# Fitting a nanobody to the surface of PqqD

The surface this nanobody covers on coenzyme PQQ synthesis protein D (PqqD), from Bacteroidaceae, runs along a helix and onto a neighboring strand and loops. It mixes greasy leucine, valine and isoleucine side chains with polar serine, glutamate and glutamine.

The target sequence: MYRVKPGYTLEDIAGQKVLMAPAIGTVDYTKMLVLSESAALVVNCLREKALSFDELVRVLLEEYEIDEATVSGELAVLLEQLDDLKILL

The starting nanobody: QVQLVESGGGLVQAGGSLRLSCAASESISSFNAMGWFRQAPGPEREFVATIYMSSGSTYYRNSVKGRFTISRDNAKNTVYLQMNNMKPEDTAVYYCAAARSIGLFHSGDYDYWGQGTQVTVSS

This is the structural model for those sequences.
Amino acid sequence: MYRVKPGYTLEDIAGQKVLMAPAIGTVDYTKMLVLSESAALVVNCLREKALSFDELVRVLLEEYEIDEATVSGELAVLLEQLDDLKILL
Amino acid sequence: QVQLVESGGGLVQAGGSLRLSCAASESISSFNAMGWFRQAPGPEREFVATIYMSSGSTYYRNSVKGRFTISRDNAKNTVYLQMNNMKPEDTAVYYCAAARSIGLFHSGDYDYWGQGTQVTVSS
């Protein structure tokens, strides 16, 4: 199961989806992550509740006309990137 | 601002090989990923291959695995697509694309695009 840590916010800045870390005191703009539109969809789902890998694949397949192998591969890369940045619980 | 220029397209016989190049106007290490898409006569650009700049990891559409290889040369700011054992169904305009954002599932997730180069595979 995957979940985004509490306090992360998703902002629309200059036409880009930007994930912002929770502020402790002053805002730290060096902790901004630029997401694609598809990644913003995934992150929003994971900000609301915990989802499995297969559930996330299903979300993407329902939203986009992409083959399952491509979705599974790219989703694994995205989740690894988020985990490396300590964004996931 | 960011410019991607494809080259190396042309006519090739079935079973032949062709190498595409995509030169970027800035350091390719500044991108999260670069990739190749193609558009046959018809409406859809289909994914071909992606390379992630940090890890060097590569991903391919199933129909080109084992035949196509994506690679990069950071010193030349260039990404390549080596296409071997080509088939008539590989005929398309091939586009280079790049993204700084993460989460790249389809063509709409890429930020920068080249002009395209025609590849034609004759039987």

All structures and outcomes here are computed predictions, and none comes from an assay. Residues are numbered sequentially along each chain, without an antibody numbering scheme.

At the start, the binder's CDR2 loop lies against the target helix around Glu74 and Val77, while CDR3 reaches from target Leu33 and Ser36 across to Tyr64 and Ile66. Each mutant is compared with the parent sequence, the best design up to that point. Substitutions are always in the binder.

1. The mutant has phenylalanine in place of His106, a CDR3 residue that hydrogen-bonds to target Ser38 and rests against Tyr64 and Ile66. The prediction for this substitution: a far worse binder. No reliable bound arrangement emerges. Phenylalanine cannot make histidine's side-chain hydrogen bond, which may matter in the loop as it stands.

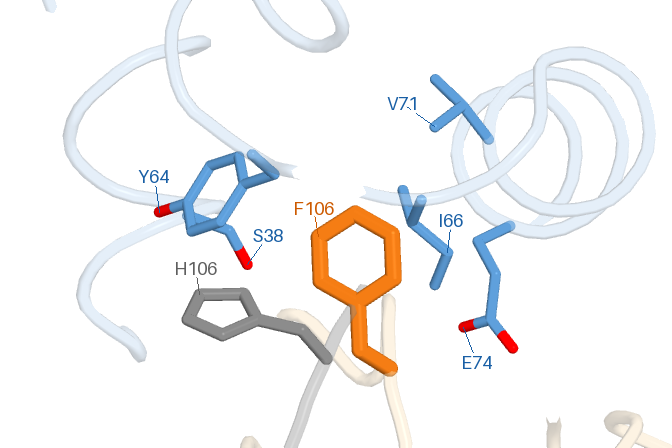
Phenylalanine (new, orange) in place of His106 (old, gray), with target Ser38, Tyr64, Ile66 and Glu74 in blue. These views use one predicted model apiece and draw its polar contacts as dashes; a bond that most other predictions lack is treated as absent in the text.

2. Phenylalanine in place of His106 returns, with lysine in place of Arg100 and glycine in place of Ser107, two CDR3 residues without steady target contacts. The combination likely favors complex formation, and it becomes the parent sequence. Phe106 nestles among target Tyr64, Ile66, Thr70, Val71 and Glu74, and its backbone bonds to Glu74. Binder Phe47 gains contact with target Ile66, and binder Thr50 bonds to Glu74. Since phenylalanine alone fares badly, one or both companions matter. Perhaps glycine lets the loop bend to seat the ring.

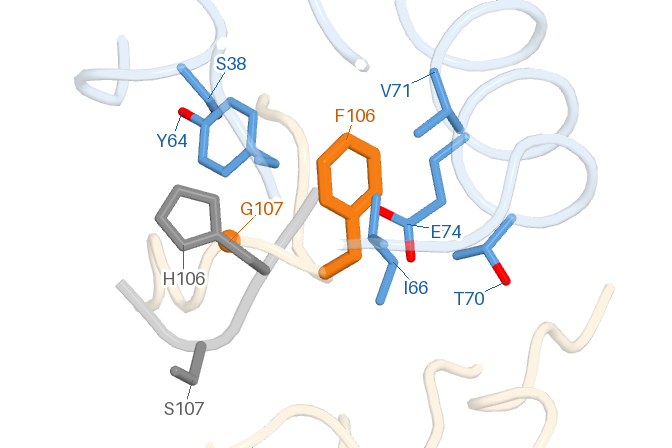
Phenylalanine in place of His106 and glycine in place of Ser107, with target Tyr64, Ile66, Thr70, Val71 and Glu74.

3. This mutant has histidine in place of Asn32 (CDR1), leucine in place of Tyr59 (CDR2) and lysine in place of Ile102 (CDR3). Asn32 bonds to target Gln81, Tyr59 lies on Gly73 and Glu74, and Ile102 meets Leu33, Leu35, Leu78, Gln81 and Leu82. The trio is predicted to render the binder much less potent at binding the target. Its placement becomes uncertain. A charge among leucines is a plausible cause, though it is not tested alone.

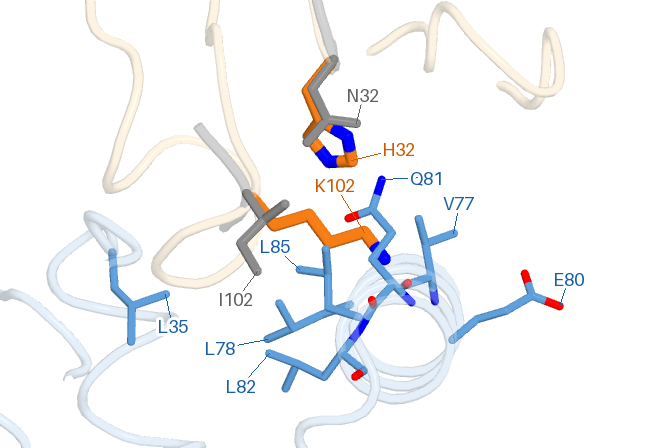
Lysine in place of Ile102 and histidine in place of Asn32, overlaid on the parent's pose near target Leu35, Leu78, Gln81 and Leu82.

4. Leucine in place of Ile102 changes the branching of the side chain in that leucine-rich patch. Put simply, it is expected to make this binder stick more tightly, and it is carried forward. Leu102 touches target Leu78 and Gln81, and its backbone bonds to Ser36. Its side chain reaches less of the patch, so the gain may come from better backbone placement.

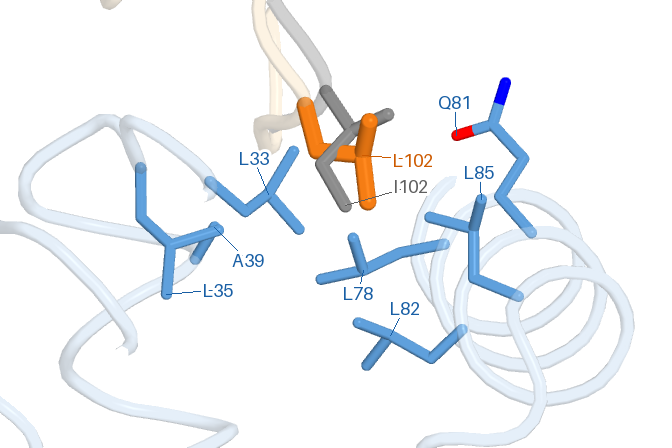
Leucine in place of Ile102, with target Leu33, Leu35, Leu78 and Gln81.

5. Isoleucine in place of Tyr52 alters a CDR2 residue that hydrogen-bonds to target Glu74 and leans on Val77. The computed result: a much worse binder. The complex has no dependable geometry, plausibly because isoleucine offers neither a hydroxyl for the carboxylate nor a broad ring for the helix.

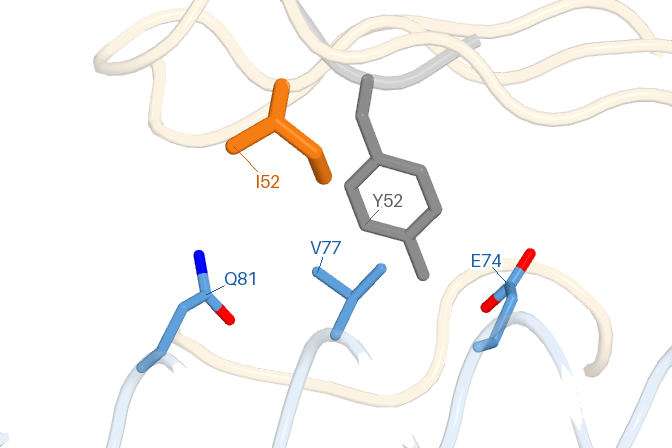
Isoleucine in place of Tyr52, with target Glu74, Val77 and Gln81.

6. Methionine goes in place of Asp109, a CDR3 residue that bonds to target Ser36 and Ser38 and to the backbone of Glu37 and Ser38. This likely disfavors complex formation, and strongly. The binder finds no convincing position. Aspartate appears to cap the start of a target helix, where exposed backbone amides welcome a carboxylate, and methionine is a poor stand-in.

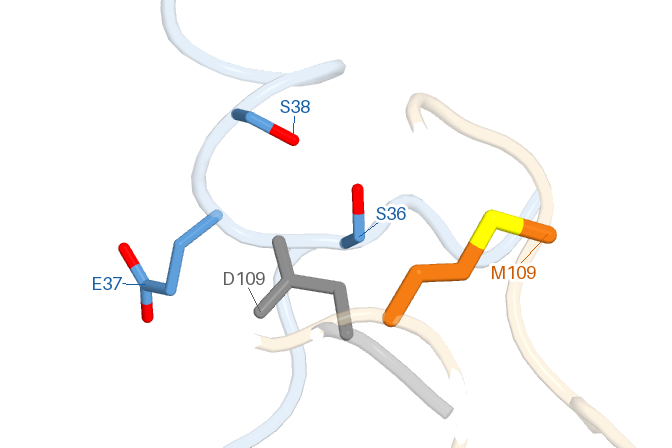
Methionine in place of Asp109, with target Ser36, Glu37 and Ser38.

7. Alanine in place of Ser101 removes a hydroxyl from a CDR3 residue that grazes target Val34 and Ser36. As modelled, this renders the binder neither appreciably more nor less potent at binding, and the parent sequence stays. Alanine brushes the same residues and Leu35, so the hydroxyl seems dispensable.

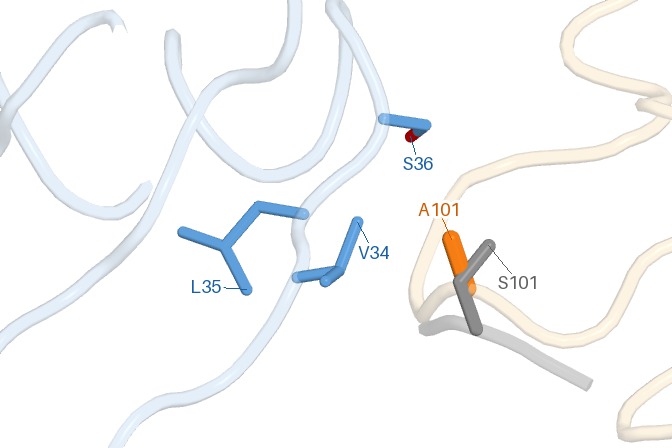
Alanine in place of Ser101, with target Val34, Leu35 and Ser36.

8. This mutant combines aspartate in place of Asn32, asparagine in place of Tyr52 and tyrosine in place of Phe106. The old residues engage target Gln81, Glu74 and the patch around Ile66, respectively. Put simply, the set is predicted to make this binder stick far less tightly. No trustworthy complex results. Losing the Tyr52 ring could suffice, as in mutant 5, leaving the other substitutions unjudged.

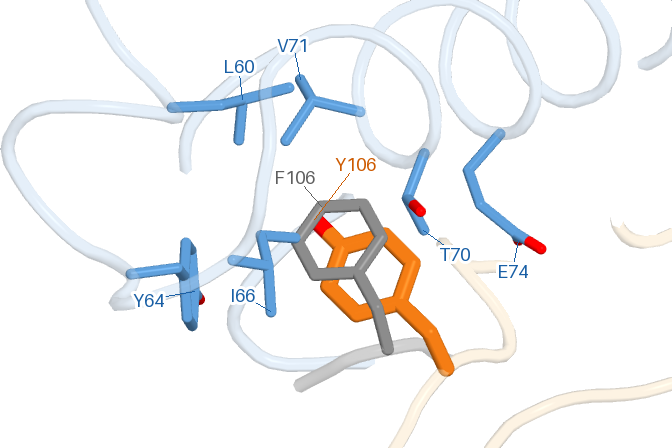
Tyrosine in place of Phe106, with target Leu60, Tyr64, Ile66, Val71 and Glu74.

9. CDR3 receives arginine in place of Phe106, isoleucine in place of Gly107 and glutamate in place of Asp109. Phe106 covers the target's Ile66 patch, Gly107 skims Tyr64, and Asp109 holds Ser36 through Ser38. The prediction: a far worse binder. Arg106 forms a salt bridge with target Glu74 but leaves Tyr64, Ile66 and Val71, and binder Thr50 loses its Glu74 bond. Ile107 reaches target Ile66, and Glu109 keeps the serine bonds. The new charge pair apparently cannot repay what is disturbed.

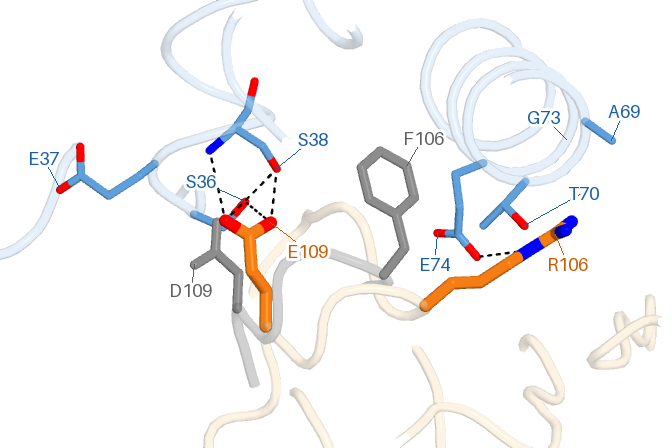
Arginine in place of Phe106 and glutamate in place of Asp109, with target Ser36, Ser38, Thr70 and Glu74.

10. Here valine in place of Tyr52 joins leucine in place of Ser101 and serine in place of Phe106. Both old rings contact target Glu74, while Ser101 sits lightly by Val34. Together the substitutions likely disfavor complex formation by a wide margin. Val52 has no steady partner, Leu101 meets target Val34 and Ser36, and Ser106 bonds to Glu74 and touches Ile66. Small side chains probably leave too much of the helix uncovered.

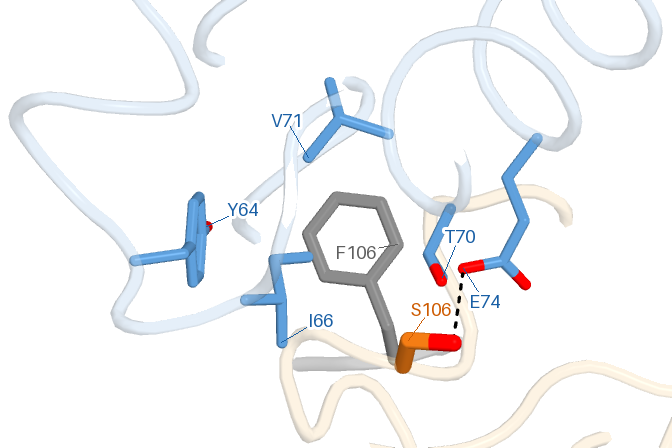
Serine in place of Phe106, with target Tyr64, Ile66, Thr70, Val71 and Glu74.

11. The substitutions are leucine in place of Tyr59, isoleucine in place of Ser101 and asparagine in place of Asp109. Tyr59 bonds to the backbone of target Gly73, and the other two sit by Ser36. They are expected to render the binder far less potent at binding. With no well-defined complex, the cause is unclear, though losing the tyrosine hydroxyl or the aspartate charge could contribute.

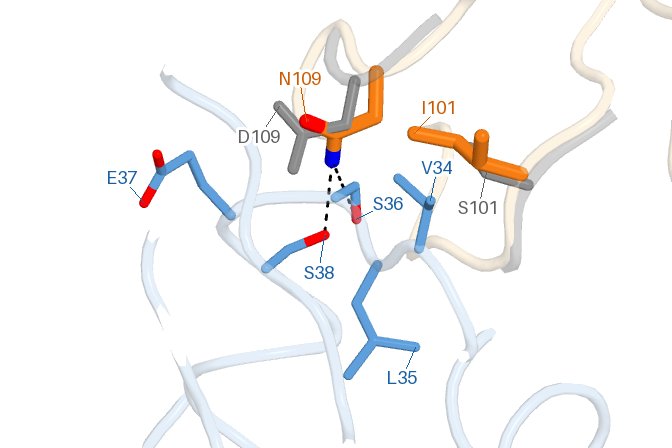
Asparagine in place of Asp109 and isoleucine in place of Ser101, with target Val34 through Ser38.

12. Arginine goes in place of Thr50, a CDR2 residue that touches and hydrogen-bonds to target Glu74. Put simply, arginine is predicted to make this binder stick much less tightly. The binder cannot be placed reliably. Although its charge complements glutamate, arginine is probably too long for the space threonine occupies.

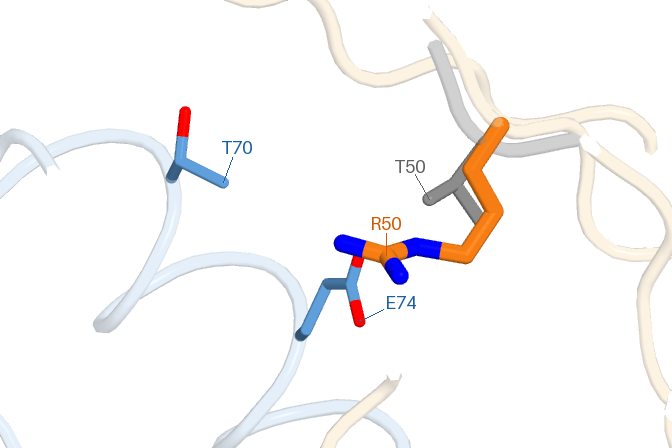
Arginine in place of Thr50, overlaid on the parent's pose beside target Thr70 and Glu74.

13. This mutant has asparagine in place of Thr50, alanine in place of Ser101 and tyrosine in place of Gly103. Thr50 bonds to target Glu74, Ser101 grazes Val34, and Gly103 passes close to Ser36, Ser38, Ala39 and Leu78. The computed outcome: a much worse binder, with no settled binding mode. Alanine alone is neutral, so suspicion falls on crowding by tyrosine or a disrupted Thr50 bond.

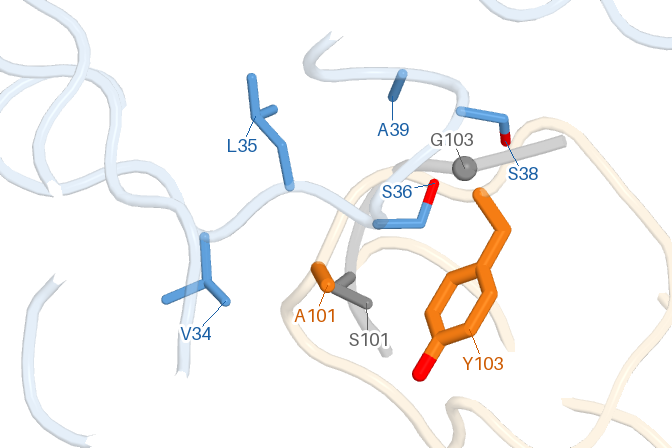
Tyrosine in place of Gly103 and alanine in place of Ser101, with target Val34, Ser36, Ser38 and Ala39.

14. Lysine in place of Tyr52 comes with phenylalanine in place of Ser101 and tyrosine in place of Leu102. The old residues lie by target Glu74, Val34 and Leu78, respectively. This likely disfavors complex formation sharply. Lys52 touches target Glu74 without bonding, Phe101 reaches Gln16 and Val34, and Tyr102 trades Leu78 for Leu33 and Leu85. Binder Asn32 and Thr50 also lose their hydrogen bonds, suggesting that extra contact along the strand cannot replace a hold on the helix.

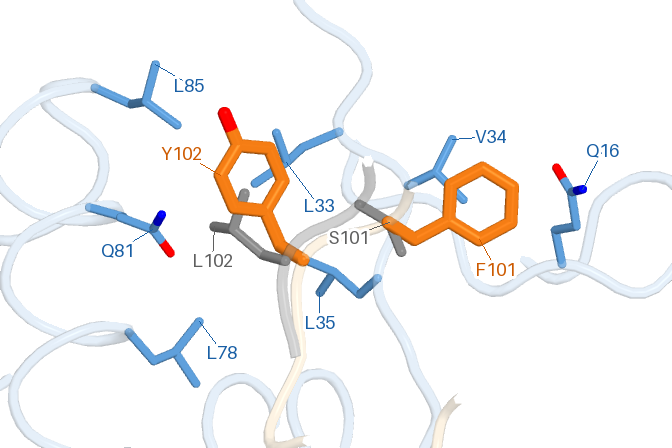
Tyrosine in place of Leu102 and phenylalanine in place of Ser101, with target Gln16, Leu33, Val34, Gln81 and Leu85.

15. Leucine goes in place of Phe105, a CDR3 residue whose only contact in the parent sequence is a backbone bond to target Glu74. As modelled, this renders the binder much less potent at binding. The bond survives, and small losses at binder Thr50 and Asp109 hardly explain so large a drop. The ring may support the loop's shape.

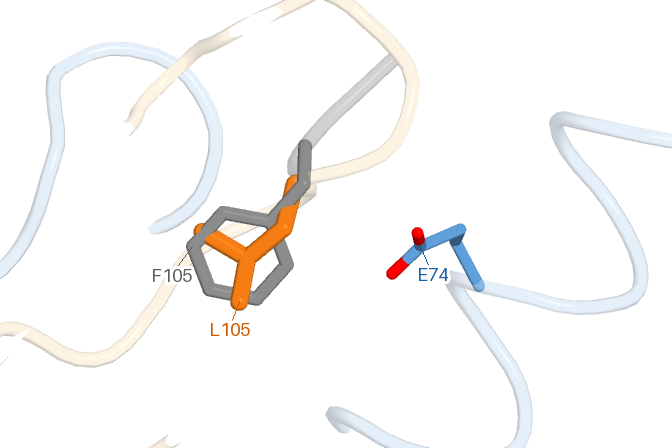
Leucine in place of Phe105, with target Glu74.

16. The mutant has leucine in place of Met53 in CDR2, with alanine in place of Ser101 and alanine in place of Tyr110 in CDR3. Ser101 grazes target Val34 and Ser36, and the others have no steady contact. Put simply, the trio is predicted to make this binder stick more tightly, and all three are kept. Ala101 brushes target Val34 through Ser36, while Leu53 and Ala110 still lack partners. The contacts do not explain the gain, and Ala101 alone is neutral.

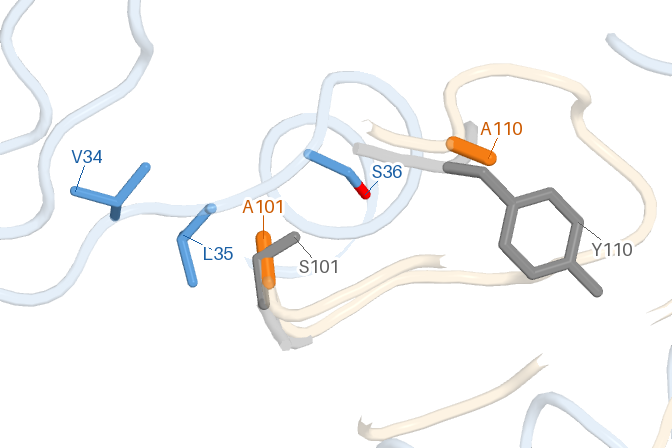
Alanine in place of both Ser101 and Tyr110, with target Val34, Leu35 and Ser36.

Mutant 16 is the best design overall, predicted to bind far better than the start. It carries Leu53, Lys100, Ala101, Leu102, Phe106, Gly107 and Ala110.

Its sequence: QVQLVESGGGLVQAGGSLRLSCAASESISSFNAMGWFRQAPGPEREFVATIYLSSGSTYYRNSVKGRFTISRDNAKNTVYLQMNNMKPEDTAVYYCAAAKALGLFFGGDADYWGQGTQVTVSS

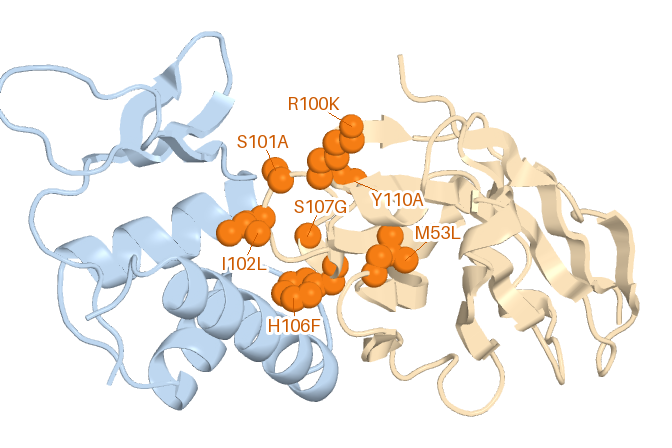
The final complex, with the target pale blue, the binder pale orange and side chains that differ from the start as orange spheres.

The predictions favor a binder that surrounds target Glu74 with neutral hydrogen-bond partners: a compact Thr50, an aromatic Tyr52 and the backbone of Phe105 and Phe106. Binder Tyr59 and Asn32 extend that hold to target Gly73 and Gln81, while the carboxylate of binder Asp109 secures Ser36 through Ser38.

They also favor well-fitted hydrophobic side chains in CDR3: leucine at 102 against target Leu78, and phenylalanine at 106 against Tyr64 and Ile66, provided it comes with the Lys100 and Gly107 pair or whichever of them matters. In the final model, binder Leu104 covers target Leu60 and Leu78, where binder Phe105 sits at the start, hinting that the loop has shifted. Even so, position 105 still prefers its ring to leucine.

The predictions argue against removing the Tyr52 ring or the Asp109 carboxylate, and against arginine at 50. Bulk at 103, lysine or tyrosine at 102, and positive charges at 52 or 106 also look unpromising, although those appear only alongside other substitutions.